Antibody mutations against an archaeal HicA toxin

The target is a type II toxin-antitoxin system HicA family toxin from Archaea: MKLPQVSSHTLIKKFKRIGYQDAPFQGKGSHVALFKDADGTKLLVIIPKRDPIPIGTLMSIMKQARMERDEFYLFLTS

The starting antibody Fv, numbered sequentially along each chain, is: VH: QVQLVQSGAEVKKPGASVKVSCKAFGYLFGLDYFHWVRQAPGQGLEWVGWIDFFKGETNYAQKFQGRVTMTRDTSISTAYMELSRLRSDDTAVYYCARAHINSRILLIWGQGTMVTVSS VL: DIQMTQSPSSVSASVGDRVTIACRASESIEQPLNWYQQRPGKAPQLLIYAAKILKSGVPSRFSGSGSGTDFTLTINSLQPEDFATYYCQQGYSEPVTFGGGTKLEIK

Modelled complex:
């Protein structure tokens, strides 16, 4: 199963919908850092400002969010 | 990866209540729904209901309305199902299963908890 | 409530066979139809979701098809580990409902 292509804008919106916020220490640049504190687990995802997001980068974002592949697929397509 | 570990087998008399726990190991994403499904010996799967783990909202199959209560404790990543006024036809293995968002796709299952109701 | 009718209730087959299991919904459910495999004494495991999407790690010999009311699970070149009971489940609406199961036994 291949992950779908997704824009950075769409992915940022999806993460914010599940409680991620802009990280307080963002640098200006080619990517957005999103942060979530999930009951003592600190999560940070780094999303490039590129369309479409390269598949290798998308896989890295999945791991940063601690999602399994089927969960991430459902997250992206919902 | 998330694993679901359920509490141990229970033997109950008719009229009693049982409370089964389902502890999630790993990370939960904030849009997790825990479903409960039961299976009587030699029989198929029957949906009991779900709980939205973080919001606490529940949805129960009509058959169980008034007898089932689903709760959770977010601090220990544990969901619970309590079934009251037990009768012999409640004898079954009770499974918890996790869906991502309200997808109704039961992606990860616990090992099951045998509940035996006998006089 | 949406009734799921599964057929056959059991099938006896040999390693290498092609097996097809049918699932019918009492009303149109579009595509949210899931398939589970349950080995004896074990919890069910998700095999296919949304009628045709294989869960990660599921062998390609499994496939699903259909939409609306008629759905099919196919196992090409049956392997010894595939002897189990298979359940379909509609995810279109509550209450969530399952088919009655299909027990696949070795001949």
């Amino acid at each position: 199963m291949k992950l779908p292509q997704v824009s950075s804008h769409t992915l940022i919106k999806k993460f914010k919908r599940i409680g991620y916020q802009d990280a307080p220490f963002q640098g200006k640049g080619s990517h957005v850092a999103l942060f979530k504190d999930a009951d003592g687990t600190k999560l940070l995802v780094i999303i490039p400002k590129r369309d479409p997001i390269p598949i290798g980068t998308l896989m890295s974002i999945m791991k940063q969010a601690r999602m399994e592949r089927d969960e991430f697929y459902l997250f992206l397509t919902s | 990866q998330v694993q679901l570990v359920q509490s141990g087998a229970e033997v109950k008399k008719p009229g009693a209540s049982v409370k089964v726990s389902c502890k999630a190991f790993g990370y939960l994403f904030g849009l997790d729904y825990f479903h409960w499904v039961r299976q009587a010996p030699g029989q198929g799967l029957e949906w009991v209901g779900w709980i939205d783990f973080f919001k606490g909202e529940t949805n129960y199959a009509q058959k169980f309305q008034g007898r089932v209560t689903m709760t959770r404790d977010t601090s220990i990543s544990t969901a619970y199902m309590e079934l009251s006024r037990l009768r012999s036809d409640d004898t079954a293995v009770y499974y918890c299963a996790r869906a991502h968002i309200n997808s109704r796709i039961l992606l990860i299952w616990g090992q099951g908890t045998m509940v035996t109701v006998s006089s | 409530d949406i009734q799921m009718t599964q057929s056959p209730s059991s099938v006896s087959a040999s390693v290498g066979d092609r097996v097809t299991i049918a699932c019918r919904a009492s009303e149109s459910i579009e595509q949210p139809l899931n398939w589970y495999q349950q080995r004896p004494g074990k919890a069910p495991q998700l095999l296919i979701y949304a009628a045709k999407i294989l869960k990660s790690g599921v062998p390609s010999r499994f496939s699903g098809s259909g939409s609306g009311t008629d759905f099919t699970l196919t196992i090409n070149s049956l392997q010894p580990e595939d002897f189990a009971t298979y359940y379909c489940q509609q995810g279109y609406s509550e209450p969530v409902t399952f088919g009655g199961g299909t027990k696949l036994e070795i001949k």

All structures and outcomes here are model predictions, so experiments might show something different.

Problem: What happens when VH Ile105→Met and Ile108→Leu, both in CDR-H3, are made together?

Solution: Predicted affinity falls. In the starting design, VH Ile105 rests against target Leu74, while VH Ile108 only grazes target Glu71. Both replacements are hydrophobic, but the mutant cannot be placed reliably on the target, so its contacts offer no explanation. The starting design remains the incumbent, the best so far and the basis for the next mutant.

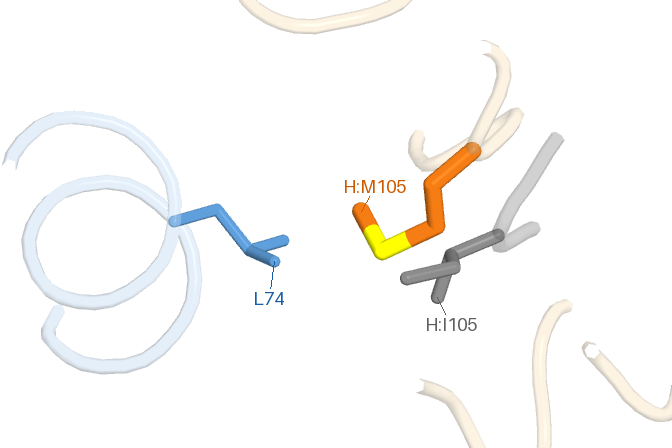
VH Ile105→Met is shown beside target Leu74, with the old side chain gray, the new one orange and the target residue blue. Each close-up shows one of several predicted models, with close polar atoms joined by dashes; the text counts only contacts that most of the models share.

Problem: How does the design fare with VH Arg98→Lys in CDR-H3 and VL Tyr49→Lys in the framework?

Solution: The pair is predicted to diminish binding greatly, and is dropped. In the incumbent, VH Arg98 forms a salt bridge with target Glu71, and VL Tyr49 hydrogen-bonds to target Asp70 while lying against Asp70, Tyr73 and Leu74. The mutant has no dependable bound structure, and either mutation could be responsible.

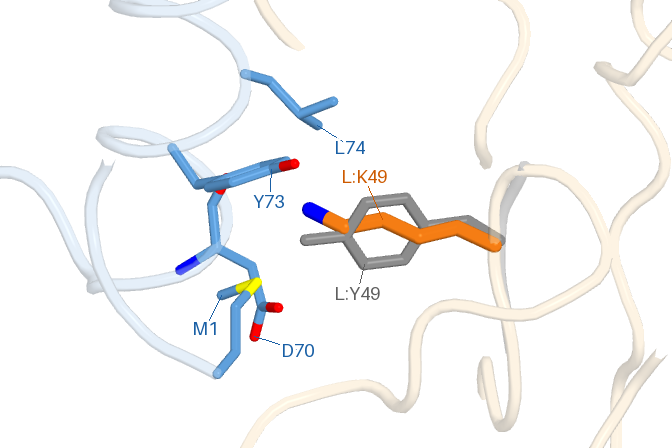
VL Tyr49→Lys is laid onto the incumbent's pose beside target Met1, Asp70, Tyr73 and Leu74.

Problem: What does VH Phe29→Arg do in CDR-H1?

Solution: Predicted affinity falls steeply, so phenylalanine stays. VH Phe29 makes a backbone hydrogen bond to target Lys36 and nestles against target Arg66, Met67 and Glu71. Where the mutant sits is uncertain, but a flexible, charged side chain is probably a poor substitute for a flat, nonpolar ring here.

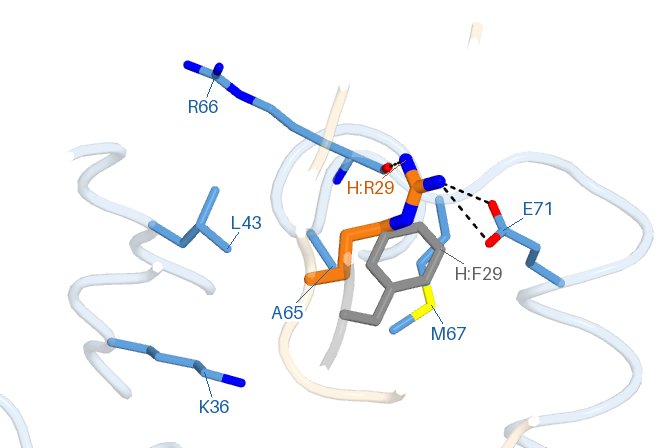
VH Phe29→Arg appears among target Lys36, Leu43, Ala65, Arg66, Met67 and Glu71.

Problem: What is the effect of VH Arg98→Lys alone?

Solution: Predicted affinity is about unchanged, and the incumbent stands. Lysine keeps the positive charge but scarcely reaches target Glu71, and the salt bridge disappears. So do the backbone hydrogen bond from VH Gln1 to target Glu68 and the contacts of VH Tyr27 with target Arg66 and VH Leu107 with target Glu71. The bridge thus seems dispensable, which points to VL Tyr49→Lys as the main cost in the earlier pair.

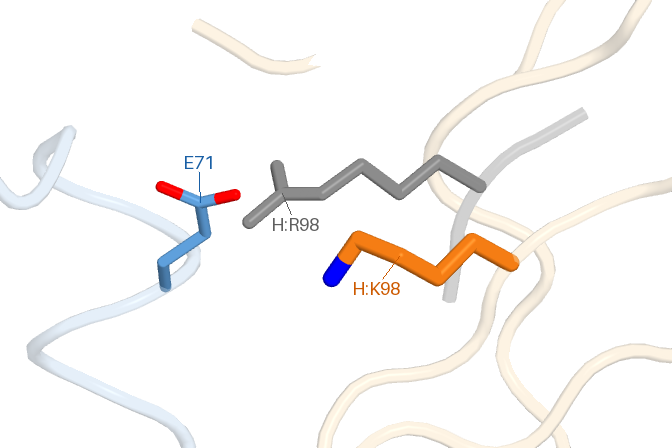
VH Arg98→Lys is shown with target Glu71.

Problem: How does VH Leu31→Phe in CDR-H1 compare with the incumbent?

Solution: It is expected to make little difference, and is not kept. Leucine contacts target Ile18, and the larger ring reaches target Met67 as well. VH His100 gains packing and a hydrogen bond to the backbone at target Glu71, while VH Gln1 loses its backbone hydrogen bond to target Glu68. Either hydrophobic side chain appears to serve.

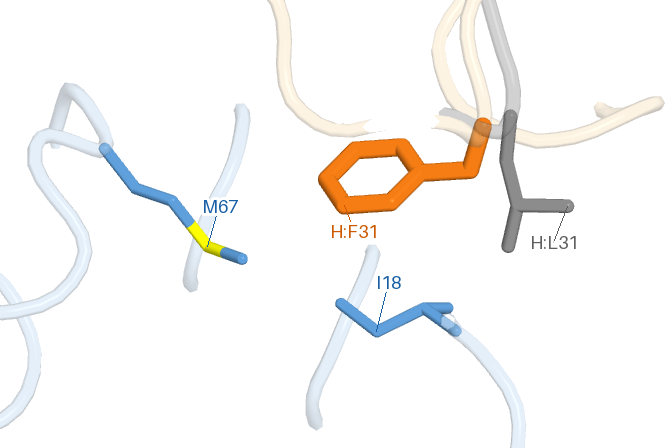
VH Leu31→Phe is drawn next to target Ile18 and Met67.

Problem: What follows from combining VH Arg98→Asn and Ile101→Glu in CDR-H3?

Solution: The combination is expected to hurt binding, and is set aside. The incumbent has the salt bridge from VH Arg98 to target Glu71 and a faint contact between VH Ile101 and target Ser78, whereas the mutant has no clear placement. Removing a positive charge and adding a negative one may be unfavorable near an acidic stretch of target helix, though the two effects cannot be separated.

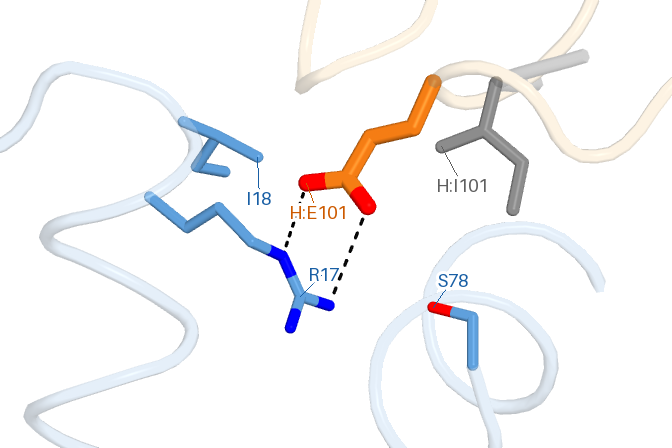
VH Ile101→Glu is shown with target Arg17, Ile18 and Ser78.

Problem: What does VH His100→Phe do in CDR-H3?

Solution: Predicted affinity rises sharply, and this mutant becomes the incumbent. Histidine lies against target Leu74 and Phe75, while phenylalanine lies against Glu71 and Phe75 of the same helix. VH Leu107 trades target Glu71 for Leu74, VH Ile101 gains contact with target Ser78, and VH Tyr27 loses target Arg66. A wholly nonpolar ring probably suits the surface around target Phe75 better than histidine, whose nitrogens are costly to shield from water.

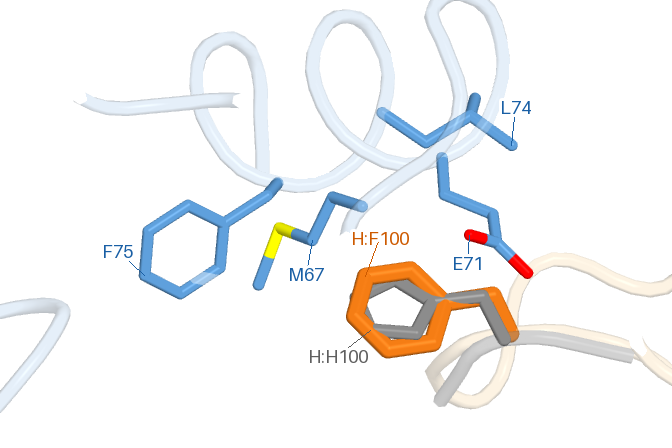
VH His100→Phe appears beside target Met67, Glu71, Leu74 and Phe75.

Problem: How does the design respond to VH Tyr27→Val in CDR-H1 with VH Ser103→Val in CDR-H3?

Solution: Together they are predicted to boost binding, and both are carried forward. VH Tyr27 hydrogen-bonds to target Lys36 and leans on target Ala38 and Leu43, whereas valine only brushes target Ala38, Thr41, Leu43 and Arg66. VH position 103 has no lasting target contact before or after, and VH Ile101 loses its packing against target Ser78. These contacts do not explain the gain, and neither mutation can be credited alone.

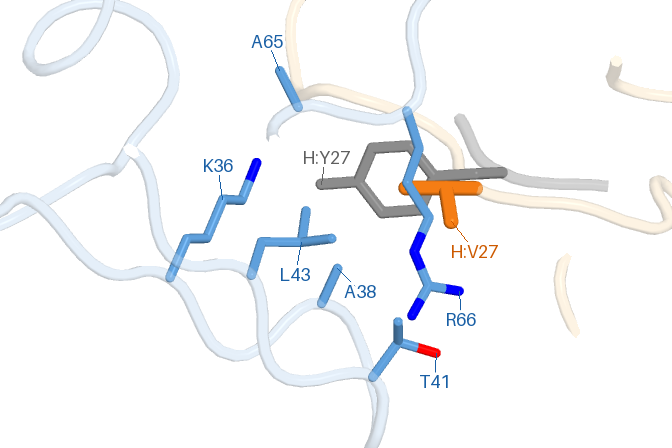
VH Tyr27→Val is shown among target Lys36, Ala38, Thr41, Leu43, Ala65 and Arg66.

Problem: What comes of VH Ile105→Trp in CDR-H3 with VL Leu54→Glu in CDR-L2?

Solution: Predicted affinity falls a long way, and neither is kept. Tryptophan settles against target Leu74, which isoleucine only skims in this incumbent, and VH Val27 gains contact with target Arg66. VL position 54 stays at the fringe of target Asp70. Repulsion between the new glutamate and that aspartate, or strain from the bulky tryptophan, could contribute, but the contacts show no clear cause.

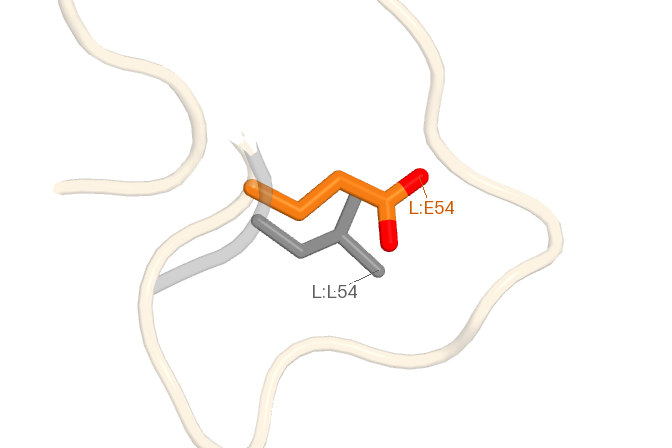
VL Leu54→Glu is shown with no target residue close enough to be drawn.

Problem: What happens with VL Tyr49→Lys by itself?

Solution: This mutation is expected to hurt binding badly, so tyrosine stays. In the incumbent, it hydrogen-bonds to target Asp70 and presses against target Asp70 and Tyr73. With lysine, no reliable complex emerges. A positive charge might look like a natural partner for aspartate, but it apparently cannot replace a ring and hydroxyl that supply both packing and a hydrogen bond.

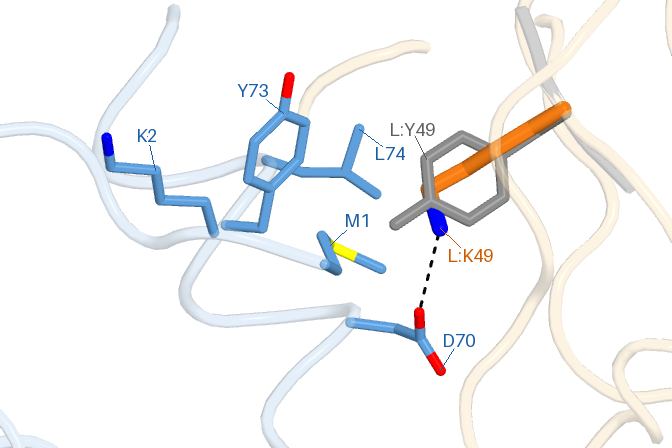
VL Tyr49→Lys is drawn with target Met1, Lys2, Asp70, Tyr73 and Leu74.

Problem: What is the effect of VH Ile101→Gly in CDR-H3?

Solution: Predicted affinity rises, and glycine joins the incumbent. Going into this mutant, VH Ile101 rests on target Leu74 and Phe75. Glycine makes only glancing contact with target Leu74 and Ser78, but VL Tyr49 regains its packing against target Leu74. Removing the side chain may ease crowding or let the loop bend so that other residues fit better.

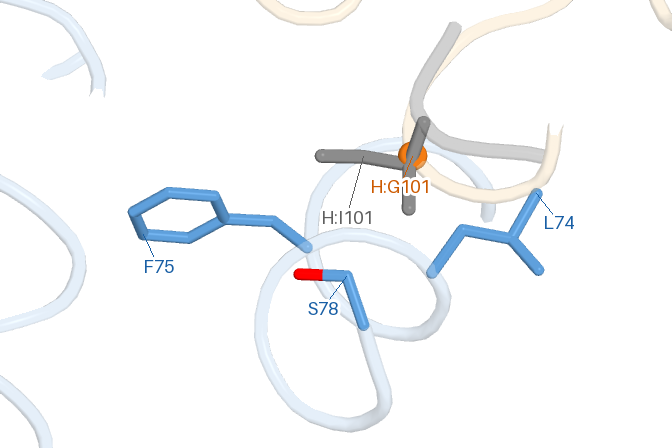
VH Ile101→Gly appears beside target Leu74, Phe75 and Ser78.

Problem: How does VH Gly101→Glu fare at the same position?

Solution: It is predicted to diminish binding severely, and glycine is retained. Where glycine hardly meets the target, glutamate forms a salt bridge with target Arg17, and VH Ile105 gains contact with target Leu74. However, VH Phe100 loses the packing it has in the incumbent against target Met67 and Glu71. The new charge pair seems to come at the expense of a more valuable fit next door.

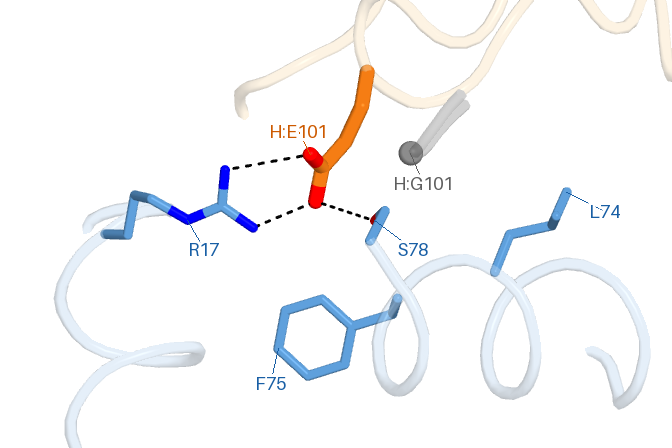
VH Gly101→Glu is shown with target Arg17, Leu74, Phe75 and Ser78.

Problem: What does VH Asn102→Gln do in CDR-H3?

Solution: Predicted affinity holds roughly level, so the incumbent is unchanged. Asparagine just grazes target Leu74. Glutamine, one carbon longer, lies against it and hydrogen-bonds to the backbone of target Thr77. The cost of ordering a longer polar side chain may cancel what these contacts offer.

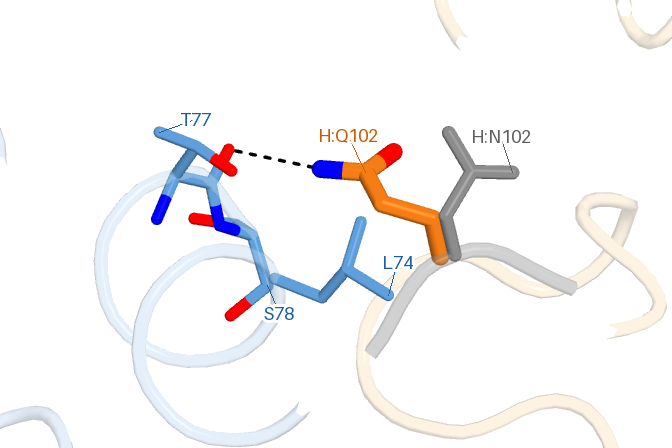
VH Asn102→Gln is drawn next to target Leu74, Thr77 and Ser78.

Problem: What results from VH Leu31→Ala in CDR-H1 together with VH Phe100→Tyr in CDR-H3?

Solution: Predicted affinity falls, and both are discarded. Alanine barely reaches target Ile18, which leucine contacts fully. Tyrosine keeps target Glu71 but loses Met67 and Phe75, while VH Phe29 picks up target Glu71. Each mutation gives up hydrophobic packing, so either or both may account for the decline.

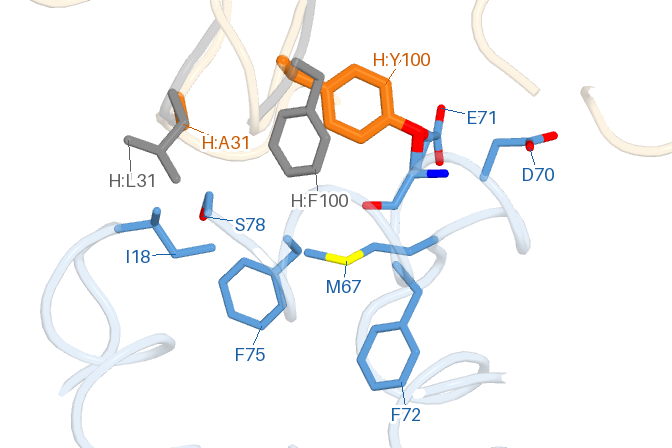
VH Phe100→Tyr and Leu31→Ala appear among target residues including Ile18, Met67, Glu71 and Phe75.

Problem: What happens when VH Ile105→Leu in CDR-H3 accompanies VL Tyr49→Lys?

Solution: The pair is expected to hurt binding greatly, and the incumbent stands. VH Ile105 has only slight contact with target Leu74, whereas VL Tyr49 hydrogen-bonds to target Asp70 and covers Asp70, Tyr73 and Leu74. The mutant cannot be positioned with confidence. Since the lysine alone already causes a large predicted loss, it is the likelier cause.

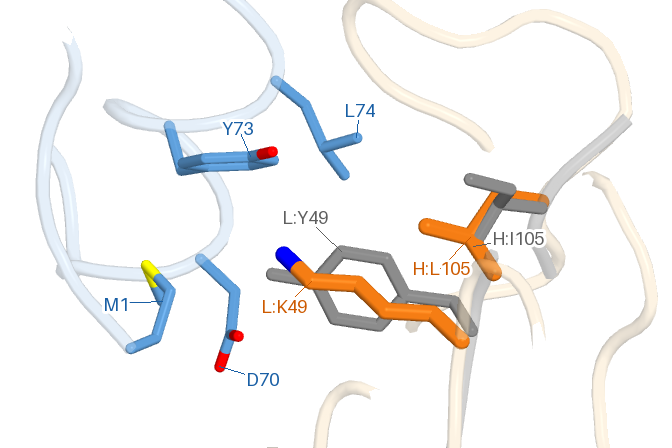
VL Tyr49→Lys and VH Ile105→Leu are laid onto the incumbent's pose beside target Met1, Asp70, Tyr73 and Leu74.

Problem: How does VH Phe100→Leu in CDR-H3 compare?

Solution: Predicted affinity falls markedly, so phenylalanine stays. Its ring spans target Met67, Glu71 and Phe75, of which leucine keeps only Glu71. VH Phe29 gains contact with target Glu71, and VH Gln1 loses its backbone hydrogen bond to target Glu68. Hydrophobicity alone seems insufficient here, and the ring's reach and flat face probably matter too.

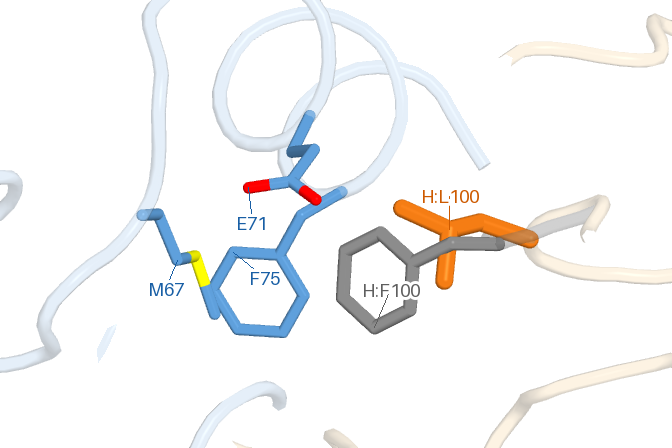
VH Phe100→Leu is shown with target Met67, Glu71 and Phe75.

Problem: What do VH Val27→His and Phe29→Met do together in CDR-H1?

Solution: They are predicted to diminish binding substantially, and are not kept. Valine contacts target Thr41 in the incumbent, while histidine meets target Leu43. Methionine preserves the backbone hydrogen bond to target Lys36 and the contact with target Met67, but exchanges target Arg66 for Glu71 and Phe75. The antibody shifts on the target, and VH Phe100 trades target Met67 for Leu74. This rearrangement may underlie the loss, though it cannot be assigned to one mutation.

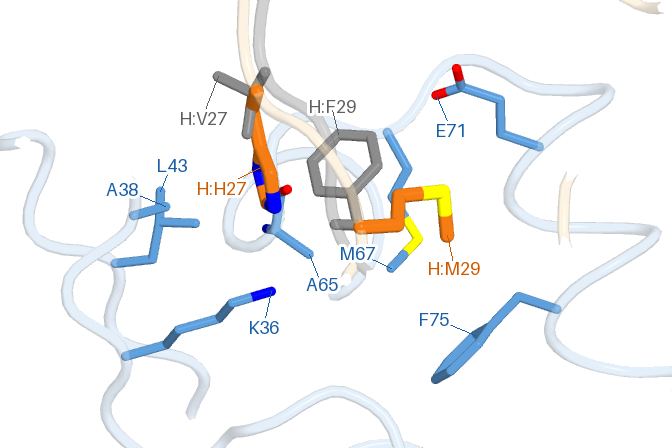
VH Phe29→Met and Val27→His appear among target residues including Lys36, Leu43, Met67, Glu71 and Phe75.

The best design overall carries VH Tyr27→Val, His100→Phe, Ile101→Gly and Ser103→Val. Its predicted affinity is far above that of the start, and its interface is modelled with confidence.

Its sequence is: VH: QVQLVQSGAEVKKPGASVKVSCKAFGVLFGLDYFHWVRQAPGQGLEWVGWIDFFKGETNYAQKFQGRVTMTRDTSISTAYMELSRLRSDDTAVYYCARAFGNVRILLIWGQGTMVTVSS VL: DIQMTQSPSSVSASVGDRVTIACRASESIEQPLNWYQQRPGKAPQLLIYAAKILKSGVPSRFSGSGSGTDFTLTINSLQPEDFATYYCQQGYSEPVTFGGGTKLEIK

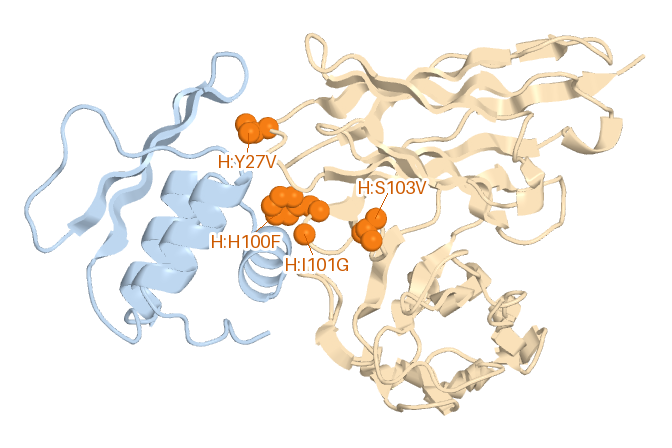
The whole final complex is shown with the target pale blue, the binder pale orange and the side chains that differ from the start as orange spheres.

For this target, the predictions favor aromatic side chains against the helix bearing Asp70 to Phe75 and the loop just before it. VH position 100 does best with phenylalanine, which reaches target Met67, Glu71 and Phe75 and far outperforms histidine and leucine. VH Phe29 supplies another ring against target Arg66 and Met67, plus a backbone hydrogen bond to target Lys36. VL Tyr49, although a framework residue, appears central, bonding to target Asp70 and lying across target Tyr73 and Leu74.

Around these rings, the favored design has hydrophobic contacts from VH Leu31 to target Ile18, VH Leu107 to target Leu74, and VL Ile53 to target Met1 and Tyr73. Hydrogen bonds link VL Ser56 to target Asp70 and VH Gln1 to target Glu68. In VH, glycine is preferred at 101, and valines at 27 and 103 are favored as a pair. Phenylalanine at 31, lysine at 98 and glutamine at 102 are tolerated without predicted benefit.

The predictions argue against arginine at VH 29, lysine at VL 49 and glutamate at VH 101, even though oppositely charged target residues lie nearby. They favor preserving the fit of the aromatic rings over adding a salt bridge or hydrogen bond at the edge of the site.